# Nanobody binder against phosphoribosyl-ATP pyrophosphatase

The binder covers a patch built from several helices and one short loop of the target. A greasy groove lies at one end, a cluster of aromatic side chains at the other, and charged residues are scattered between them. The target is phosphoribosyl-ATP pyrophosphatase from *Alkalilimnicola ehrlichii*, an enzyme of histidine biosynthesis. The binder is a nanobody, a single antibody domain that makes contact mainly through three loops, CDR1 to CDR3.

Nothing here was measured: the structures and the binding outcomes are all computed predictions.

Target sequence: MSEQRDILKALAEVLEERRQADPATSYVAKLHHKGLDAILKKVGEEATEAVVAAKGGDRSQVIYETADLWFHSLIMLSACDAGPDDVLAELERRFGLSGIDEKAARNGQ

Starting binder sequence: QVQLVESGGGLVQAGGSLRLSCAASGSFFRFFDGGWYRQAPGKQRELVAAILFHDDTNYADSVKGRFTLSRDNAKNTVYLQMNSLKPEDTAVYYCNVGGISDYWGQGTQVTVSS

Modelled complex:
Amino acid sequence: MSEQRDILKALAEVLEERRQADPATSYVAKLHHKGLDAILKKVGEEATEAVVAAKGGDRSQVIYETADLWFHSLIMLSACDAGPDDVLAELERRFGLSGIDEKAARNGQ
Amino acid sequence: QVQLVESGGGLVQAGGSLRLSCAASGSFFRFFDGGWYRQAPGKQRELVAAILFHDDTNYADSVKGRFTLSRDNAKNTVYLQMNSLKPEDTAVYYCNVGGISDYWGQGTQVTVSS
């Protein structure tokens, strides 16, 4: 099934579950325990590291640091009671891809 | 499917050293947490040491300064270097990866003789 390959959704579900884990043994729980400012600081730090990696021209490092940025962005979204589907819906709206999928209803004429 | 393989346990004299390894198979990310727990006969399993995403380590007070966690993300492996071993460190050592329930190794026996 295509949902088995949706890594953003799977990761967000794991991150949400880990909010309730022990901060001594879970990084995600530790960030939530420290609070929103700690999460936001990590997002800013990872964004800076992604910029530095891009200036350096090392493709694998760019991917690595961008993955770290996305990871912490998902933690930030979780702290704001949002998820990756909310961001994807906004991107679809901007591209005009959020139109109603009514093919089944219309094809039933 | 995640499989964890612990290794490196055994019998050692007090004051000696051992290095435990926990190799993970399957899809693993640099984002996962790793840790070691131990359980002596008749006692509850206790946290020995945890290494969290990026940089943070937490050690039980009884092992701080003697045990060191590290990891090799290229090999999906977490290591526990145990120095200055004492008979009280005798236990079955279990690794845990990811912090999500059910990702535990089968355990490796460490026996420290005096």

Residues were numbered sequentially along each chain. On the target, Ile7, Ala10, Leu11 and Val14 form the groove, with Arg18 beside it. Pro23 to Ser26 form the loop, and Tyr27, Tyr64, Phe71 and His72 supply the aromatic cluster, with Lys30 and Asp68 as nearby charges. Each mutant below was compared with the template, the best design so far.

## 1. G98Q

This replacement was in CDR3, where the binder's Gly98 only grazed the target's Arg18. Adding G98Q to the binder was predicted to make binding tighter, and the mutant became the template. Gln98 lightly touched Thr25 as well as Arg18, and the binder's Asn58 now packed against Ala24. The longer polar side chain probably suited this mixed, partly polar edge.

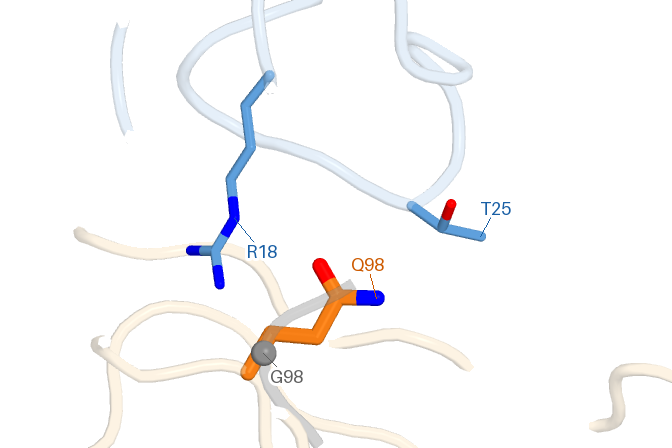
Close-up of G98Q with target residues Arg18 and Thr25; the old side chain is gray, the new one orange and the target blue. In every panel, a dashed line is a polar contact in that particular model; a bond that most other predictions lack is treated as absent in the text.

## 2. G99A

Next along CDR3, Gly99 made a hydrogen bond to the target's Arg18 through its own backbone. In this binder, G99A was predicted not to alter binding, so the template stayed. Ala99 kept the same backbone bond, which a single added methyl group apparently left undisturbed.

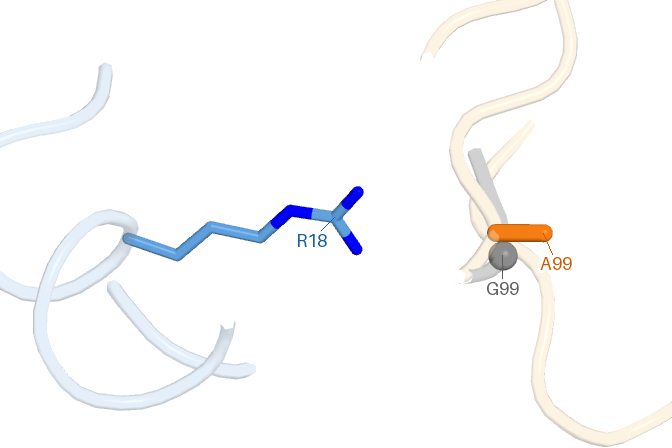
Close-up of G99A with the target's Arg18.

## 3. L52Y

Leu52 of CDR2 packed against the target's Thr25, Ser26 and Tyr27. The L52Y mutant's predicted affinity for the target decreased, and the template was kept. The model did not place the mutant reliably, so its new contacts are unknown. Tyrosine may simply have been too large for the space leucine filled.

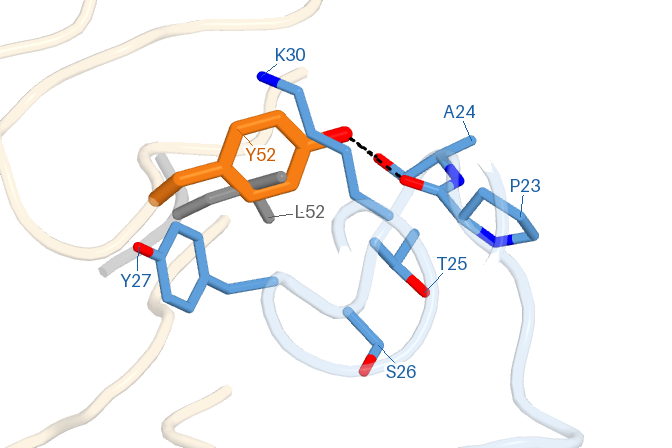
Close-up of L52Y with target residues including Thr25, Ser26, Tyr27 and Lys30.

## 4. F32Y and D33S

Both replacements were in CDR1. Phe32 had no steady contact with the target, while Asp33 packed on Ser26 and Tyr27 and its side chain hydrogen-bonded to the backbone of Tyr27. By the model's reckoning, the mutant was a weaker binder than the template, which remained in place.

Tyr32 gained packing on Tyr27 and Phe71 and a hydrogen bond to Asp68. Ser33 bonded instead to the backbone of Thr25. Elsewhere, Leu52 reached Lys30, and the backbones of Ile100 and Ser101 bonded to Arg18. Losing the acid at 33 may have outweighed these gains, but the pair was not separated.

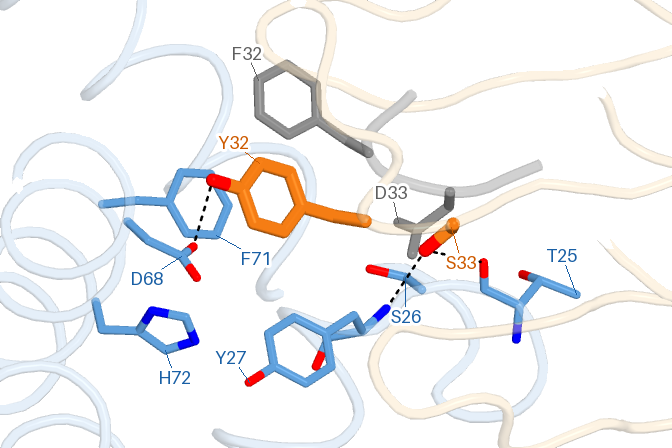
Close-up of F32Y and D33S with target residues including Thr25, Tyr27, Asp68 and Phe71.

## 5. L52I and F53Q

These neighbors sit in CDR2. Leu52 packed on the target's Thr25, Ser26 and Tyr27, and Phe53 on Tyr27 and His72. Mutant and template were predicted to bind the same, so nothing was carried forward. Ile52 kept leucine's contacts and added Lys30, Gln53 packed on Tyr27 and Phe71, and the binder's His54 also met Tyr27. Isoleucine is close to leucine in size and greasiness, which probably helped it fit.

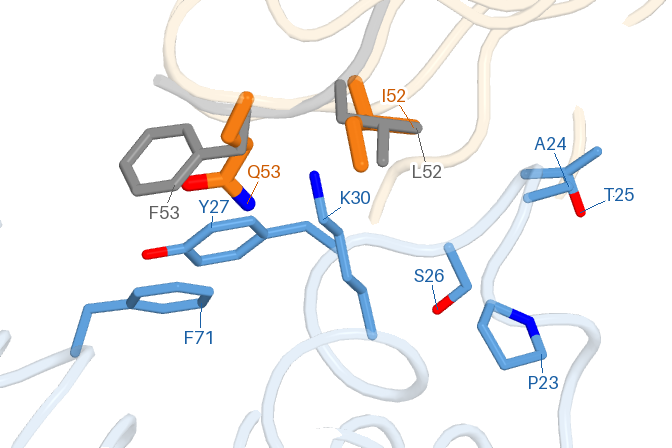
Close-up of L52I and F53Q with target residues including Thr25, Tyr27, Lys30 and Phe71.

## 6. N58L

Asn58, at the end of CDR2, packed on the target's Ala24 and used its side chain to hydrogen-bond to that residue's backbone. Adding N58L to the binder was predicted to make binding weaker, and the template was unchanged. No trustworthy placement emerged for the mutant. Leucine's side chain cannot form hydrogen bonds, so the link to Ala24 was probably lost.

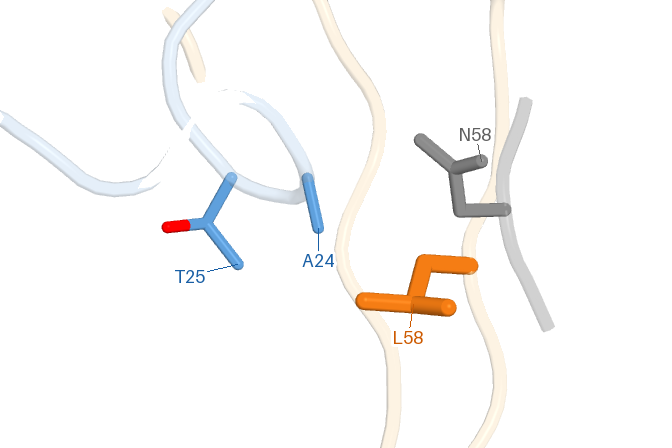
Close-up of N58L with target residues Ala24 and Thr25.

## 7. F53R and I100L

Phe53 in CDR2 packed on the target's Tyr27 and His72, while Ile100 in CDR3 made only slight contact with Val14 and Arg18. In this binder, the two replacements together were predicted to boost binding, and both entered the template.

Arg53 packed on Tyr27 and Phe71 and formed a salt bridge with Asp68. Leu100 settled against Ile7 and Leu11. The binder's Phe31 now packed on Tyr64, where Arg30 had been, and His54 on Tyr27. A positive charge facing Asp68 and a better-buried greasy side chain are both plausible causes; their shares are unknown.

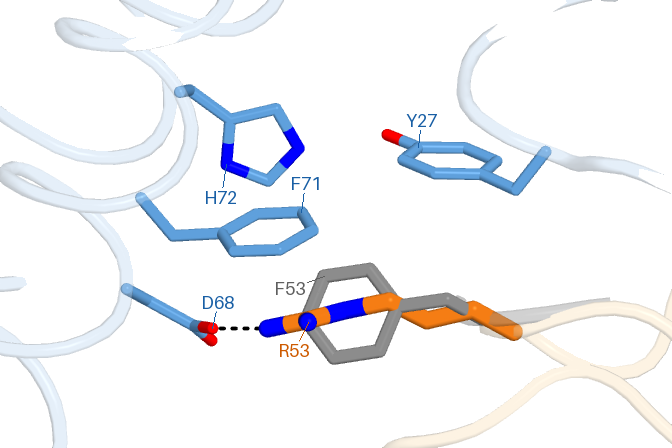
Close-up of F53R with target residues Tyr27, Asp68, Phe71 and His72.

## 8. F28E and G99A

Phe28, in CDR1, had no steady contact with the target. Gly99 again held Arg18 through a backbone hydrogen bond. The double mutant's predicted affinity for the target increased, and it became the template. Glu28 made no steady contact either, and Ala99 kept the backbone bond. The contacts therefore do not explain the gain. G99A had made no difference alone on an earlier template, which points toward F28E without proving it.

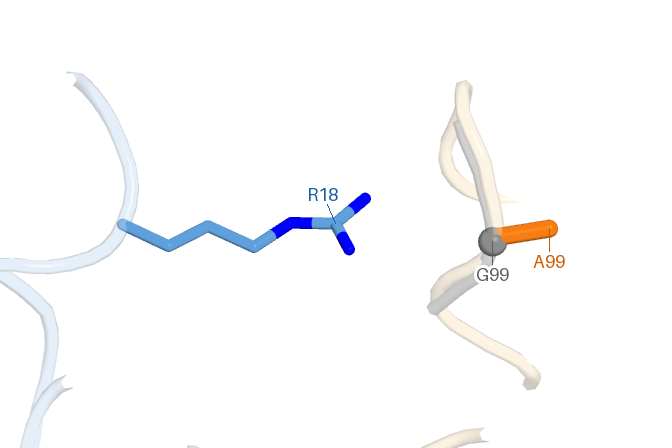
Close-up of G99A with the target's Arg18.

## 9. S101R

Ser101, late in CDR3, just brushed the target's Arg18. By the model's reckoning, the S101R mutant was as good a binder as the template, which was retained. Arg101 also did no more than brush Arg18. Two positive side chains have little reason to attract each other, and the slight contact probably mattered little.

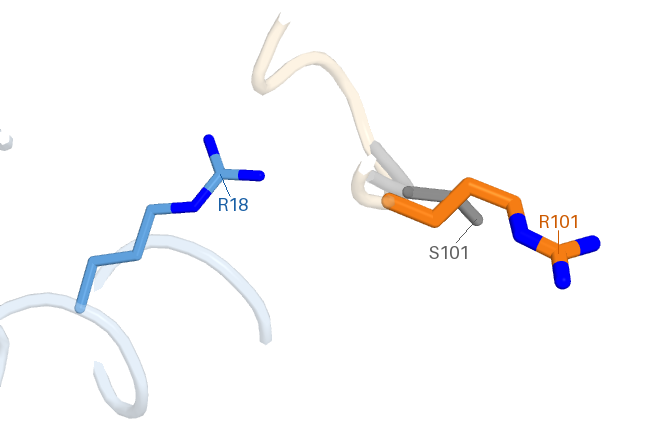
Close-up of S101R with the target's Arg18.

## 10. D33W and Q98W

Asp33 packed on the target's Ser26 and Tyr27 and hydrogen-bonded to the backbone of Tyr27. Gln98 bonded to Arg18 through its own backbone and to the backbone of Thr25 through its side chain. The mutant was predicted to bind much more weakly than the template, which stayed. Its pose was too uncertain to read contacts from. Two bulky tryptophans probably could not replace these smaller polar side chains, though neither was tested alone.

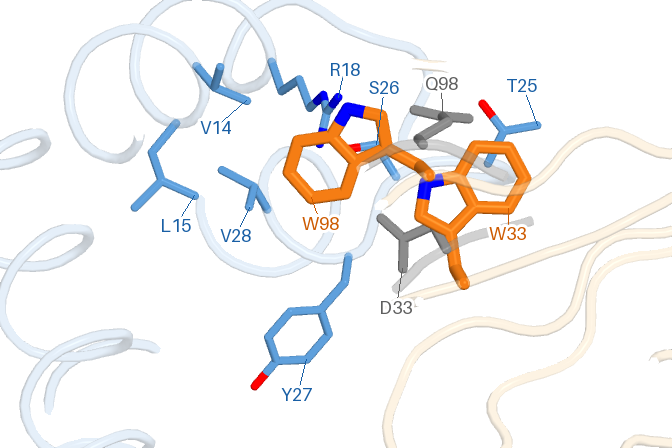
Close-up of D33W and Q98W, laid onto the earlier design's pose, with target residues including Arg18, Thr25 and Tyr27.

## 11. F32L

Phe32 in CDR1 had no steady contact with the target. Adding F32L to the binder was predicted to make binding no different, and the template stood. Leu32 made no steady contact either, although the backbone bond from Gln98 to Arg18 was missing in this model. One greasy residue had replaced another away from the target, which fits the small effect.

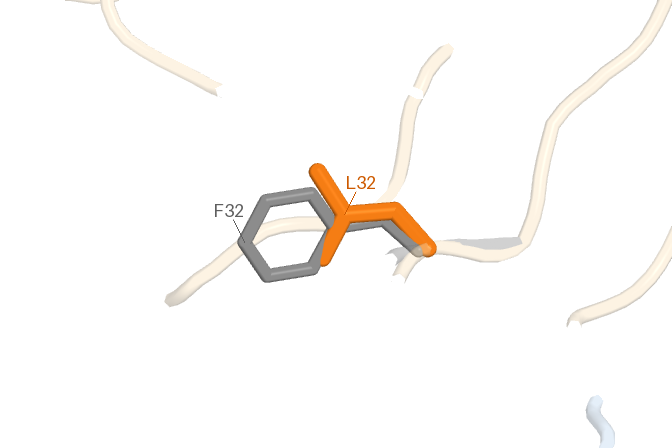
Close-up of F32L, with no target residue near enough to be drawn.

## 12. F31G and R53G

Phe31 of CDR1 packed on the target's Tyr64. Arg53 of CDR2 packed on Tyr27 and Phe71 and held Asp68 in a salt bridge. In this binder, the paired replacements were predicted to reduce binding greatly, so neither was kept.

Gly31 had no steady contact and Gly53 only skimmed Tyr27. Arg30 took up packing and a hydrogen bond with Tyr64, but His54 lost Tyr27 and Asn58 lost its packing on Ala24. Glycine has no side chain to supply either the aromatic packing or the charge, so both losses may have counted.

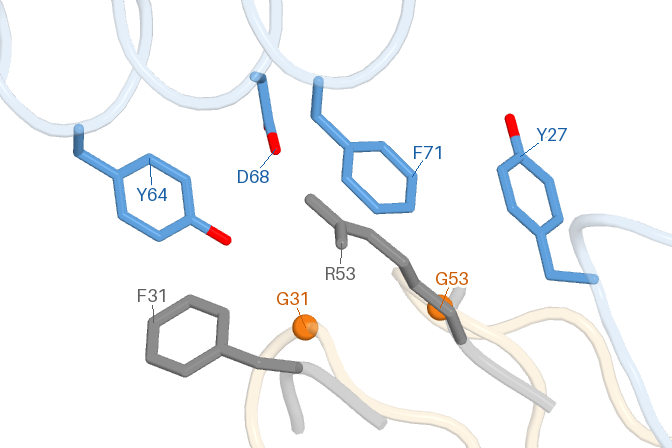
Close-up of F31G and R53G with target residues Tyr27, Tyr64, Asp68 and Phe71.

## 13. L52S

In this template, Leu52 packed on the target's Thr25 and Ser26. The L52S mutant's predicted affinity for the target decreased, and the template was kept. Ser52 scarcely met Tyr27, and Asn58 lost its hydrogen bond to the backbone of Ala24, while Arg30 gained packing on Tyr64. Serine is probably too small and polar to fill leucine's place.

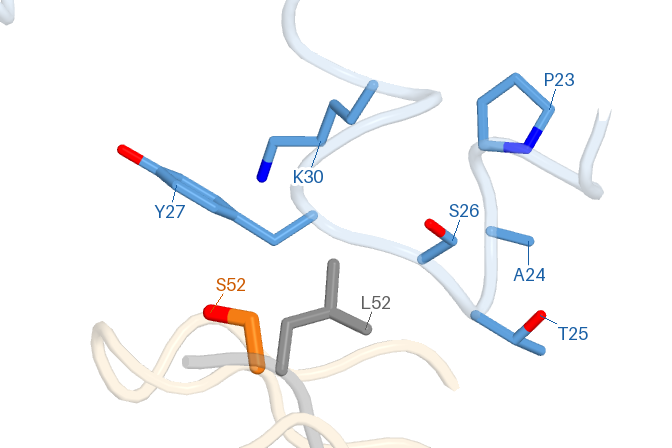
Close-up of L52S with target residues including Thr25, Ser26 and Tyr27.

## 14. L52W and Q98Y

Leu52 packed on the target's Thr25 and Ser26. Gln98 bonded to Arg18 through its backbone and to the backbone of Thr25 through its side chain. By the model's reckoning, the mutant was a far weaker binder than the template, which was not replaced. The predicted placement was unreliable. Two large aromatic side chains were probably too much for this part of the interface, but the pair leaves their shares unresolved.

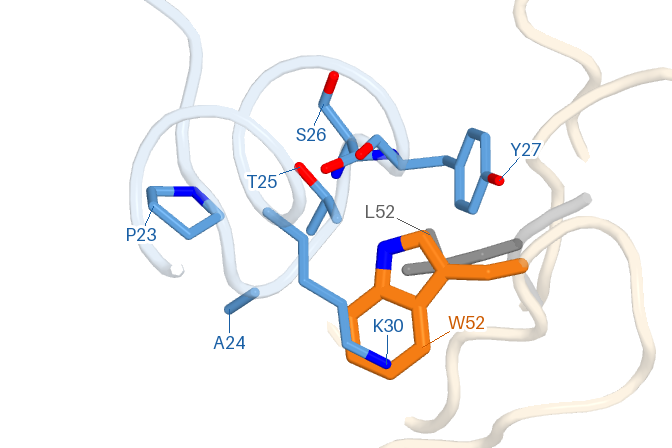
Close-up of L52W with target residues including Thr25, Ser26, Tyr27 and Lys30.

## 15. N58I and L100H

Asn58 packed on the target's Ala24 and hydrogen-bonded to its backbone. Leu100 packed on Leu11 and Val14 in the groove. The mutant was predicted to bind far more weakly than the template, which carried on. Its contacts could not be read with confidence. The swap put a greasy side chain at a polar spot and a polar one at a greasy spot; either could have hurt.

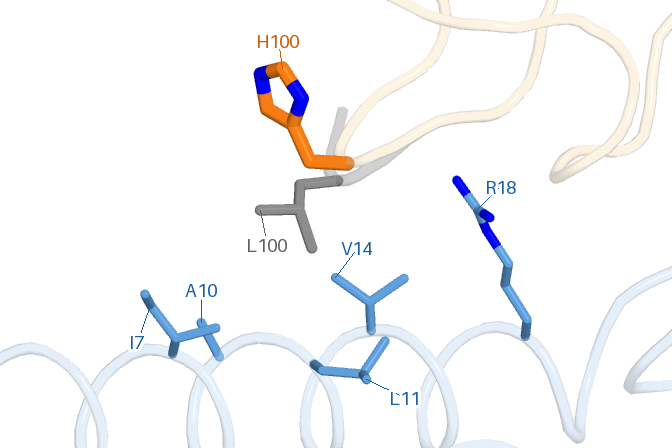
Close-up of L100H with target residues including Ile7, Leu11, Val14 and Arg18.

## 16. R53K and S101D

Arg53 packed on the target's Tyr27 and Phe71 with a salt bridge to Asp68, and Ser101 merely grazed Arg18. Adding both replacements to the binder was predicted to make binding no different, so the template remained. Lys53 preserved all of arginine's listed contacts, and Asp101 still only grazed Arg18. The retained positive charge at 53 probably explains why little changed.

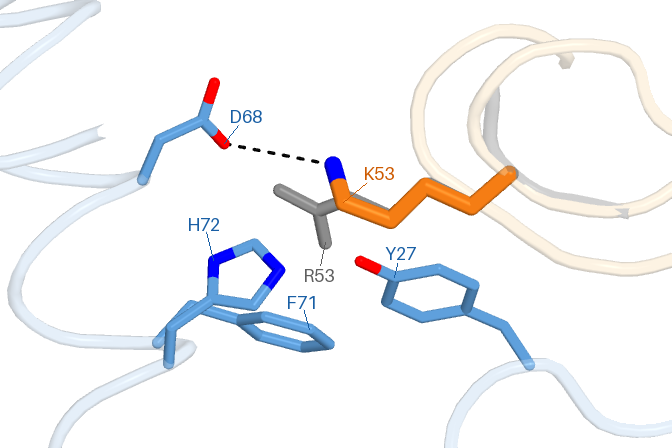
Close-up of R53K with target residues Tyr27, Asp68, Phe71 and His72.

## 17. H54G, D55G, T57I and S101R

Three of these replacements were in CDR2 and one in CDR3. His54 packed on the target's Tyr27, Asp55 and Thr57 had no steady contact, and Ser101 brushed Arg18. In this binder, the four together were predicted to boost binding, and all entered the template.

Gly54, Gly55 and Ile57 made no steady contact, Arg101 still brushed Arg18, and Asn58 lost its packing on Ala24. The contacts do not account for the improvement. S101R had been neutral alone on this same template, so the gain probably needed at least one of the other three.

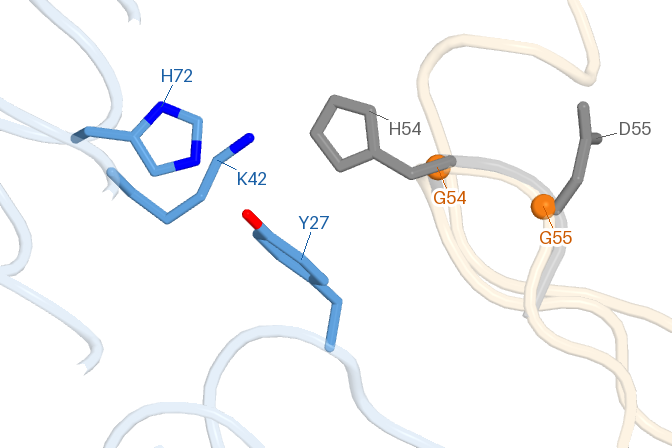
Close-up of H54G and D55G with target residues Tyr27, Lys42 and His72.

## 18. F31E and D33H

Both positions are in CDR1. Phe31 packed on the target's Tyr64, while Asp33 packed on Ser26 and Tyr27 and hydrogen-bonded to the backbone of Tyr27. The mutant's predicted affinity for the target decreased sharply, and the template was untouched. No dependable pose was available. The pair removed an aromatic ring from one spot and an acid from another, and either loss may have mattered.

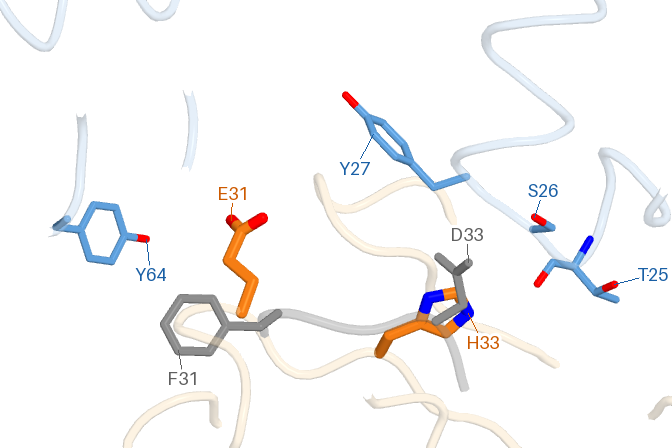
Close-up of F31E and D33H, laid onto the earlier design's pose, with target residues Thr25, Ser26, Tyr27 and Tyr64.

## 19. L52P and R53L

Leu52 now packed on the target's Thr25, Ser26, Tyr27 and Lys30, and Arg53 on Tyr27 and Phe71 with its salt bridge to Asp68. By the model's reckoning, the mutant was a far weaker binder than the template, and neither replacement was adopted. The new contacts were too uncertain to describe. Leucine at 53 carries no charge to pair with Asp68, a likely part of the loss, though L52P was not tested separately.

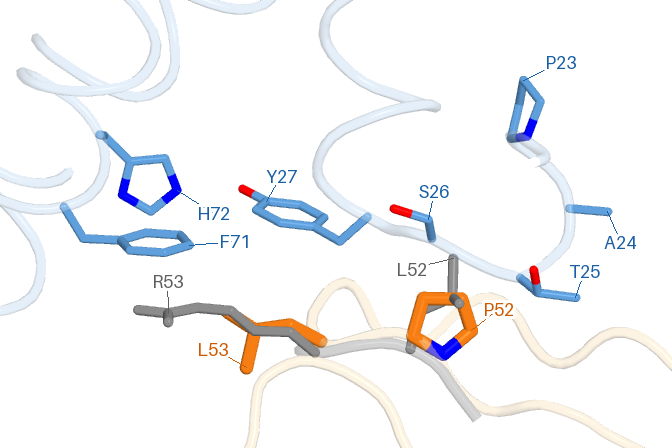
Close-up of L52P and R53L with target residues including Thr25, Tyr27, Phe71 and His72.

## The best design

The best design was the mutant from section 17. It carried F28E, F53R, H54G, D55G, T57I, G98Q, G99A, I100L and S101R, and was predicted to bind far better than the starting binder.

Final binder sequence: QVQLVESGGGLVQAGGSLRLSCAASGSEFRFFDGGWYRQAPGKQRELVAAILRGGDINYADSVKGRFTLSRDNAKNTVYLQMNSLKPEDTAVYYCNVQALRDYWGQGTQVTVSS

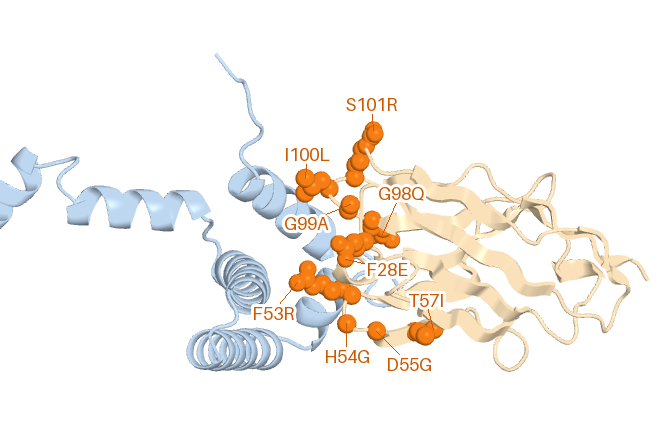
The whole final complex, with the target pale blue, the binder pale orange and the side chains that differ from the start shown as orange spheres.

## What this target wants from a binder

The predictions favor a medium-sized aliphatic side chain at 52, against Thr25, Ser26 and Tyr27. Leucine served well and isoleucine was tolerated alongside F53Q. Tyrosine and serine each weakened predicted binding alone, and tryptophan and proline appeared only in failed pairs.

At 58, asparagine is favored for its hydrogen bond to the backbone of Ala24; leucine was worse alone. At 33, aspartate looks best, since serine, tryptophan and histidine all accompanied losses, though always with a second replacement.

A positive side chain at 53 suits Asp68, and lysine seemed to match arginine. It is not strictly required, because phenylalanine and glutamine were workable in earlier templates. Phenylalanine at 31 is worth keeping against Tyr64, and a greasy residue at 100 suits the groove, but the evidence for both comes from combined replacements.

In CDR3, glutamine at 98 helped alone, while bulky aromatics there appeared only in failed pairs. Alanine at 99 preserved the backbone bond to Arg18, and position 101 tolerated serine, arginine and aspartate. Asp56 and Asp102 form salt bridges with Lys30 and Arg18 in the final model, but neither was varied.

The main things to avoid are oversized side chains at 52 and loss of the polar groups at 33 and 58. The gains that came with changes at 28, 54, 55 and 57 have no explanation in the contacts, so they are better treated as leads than as rules.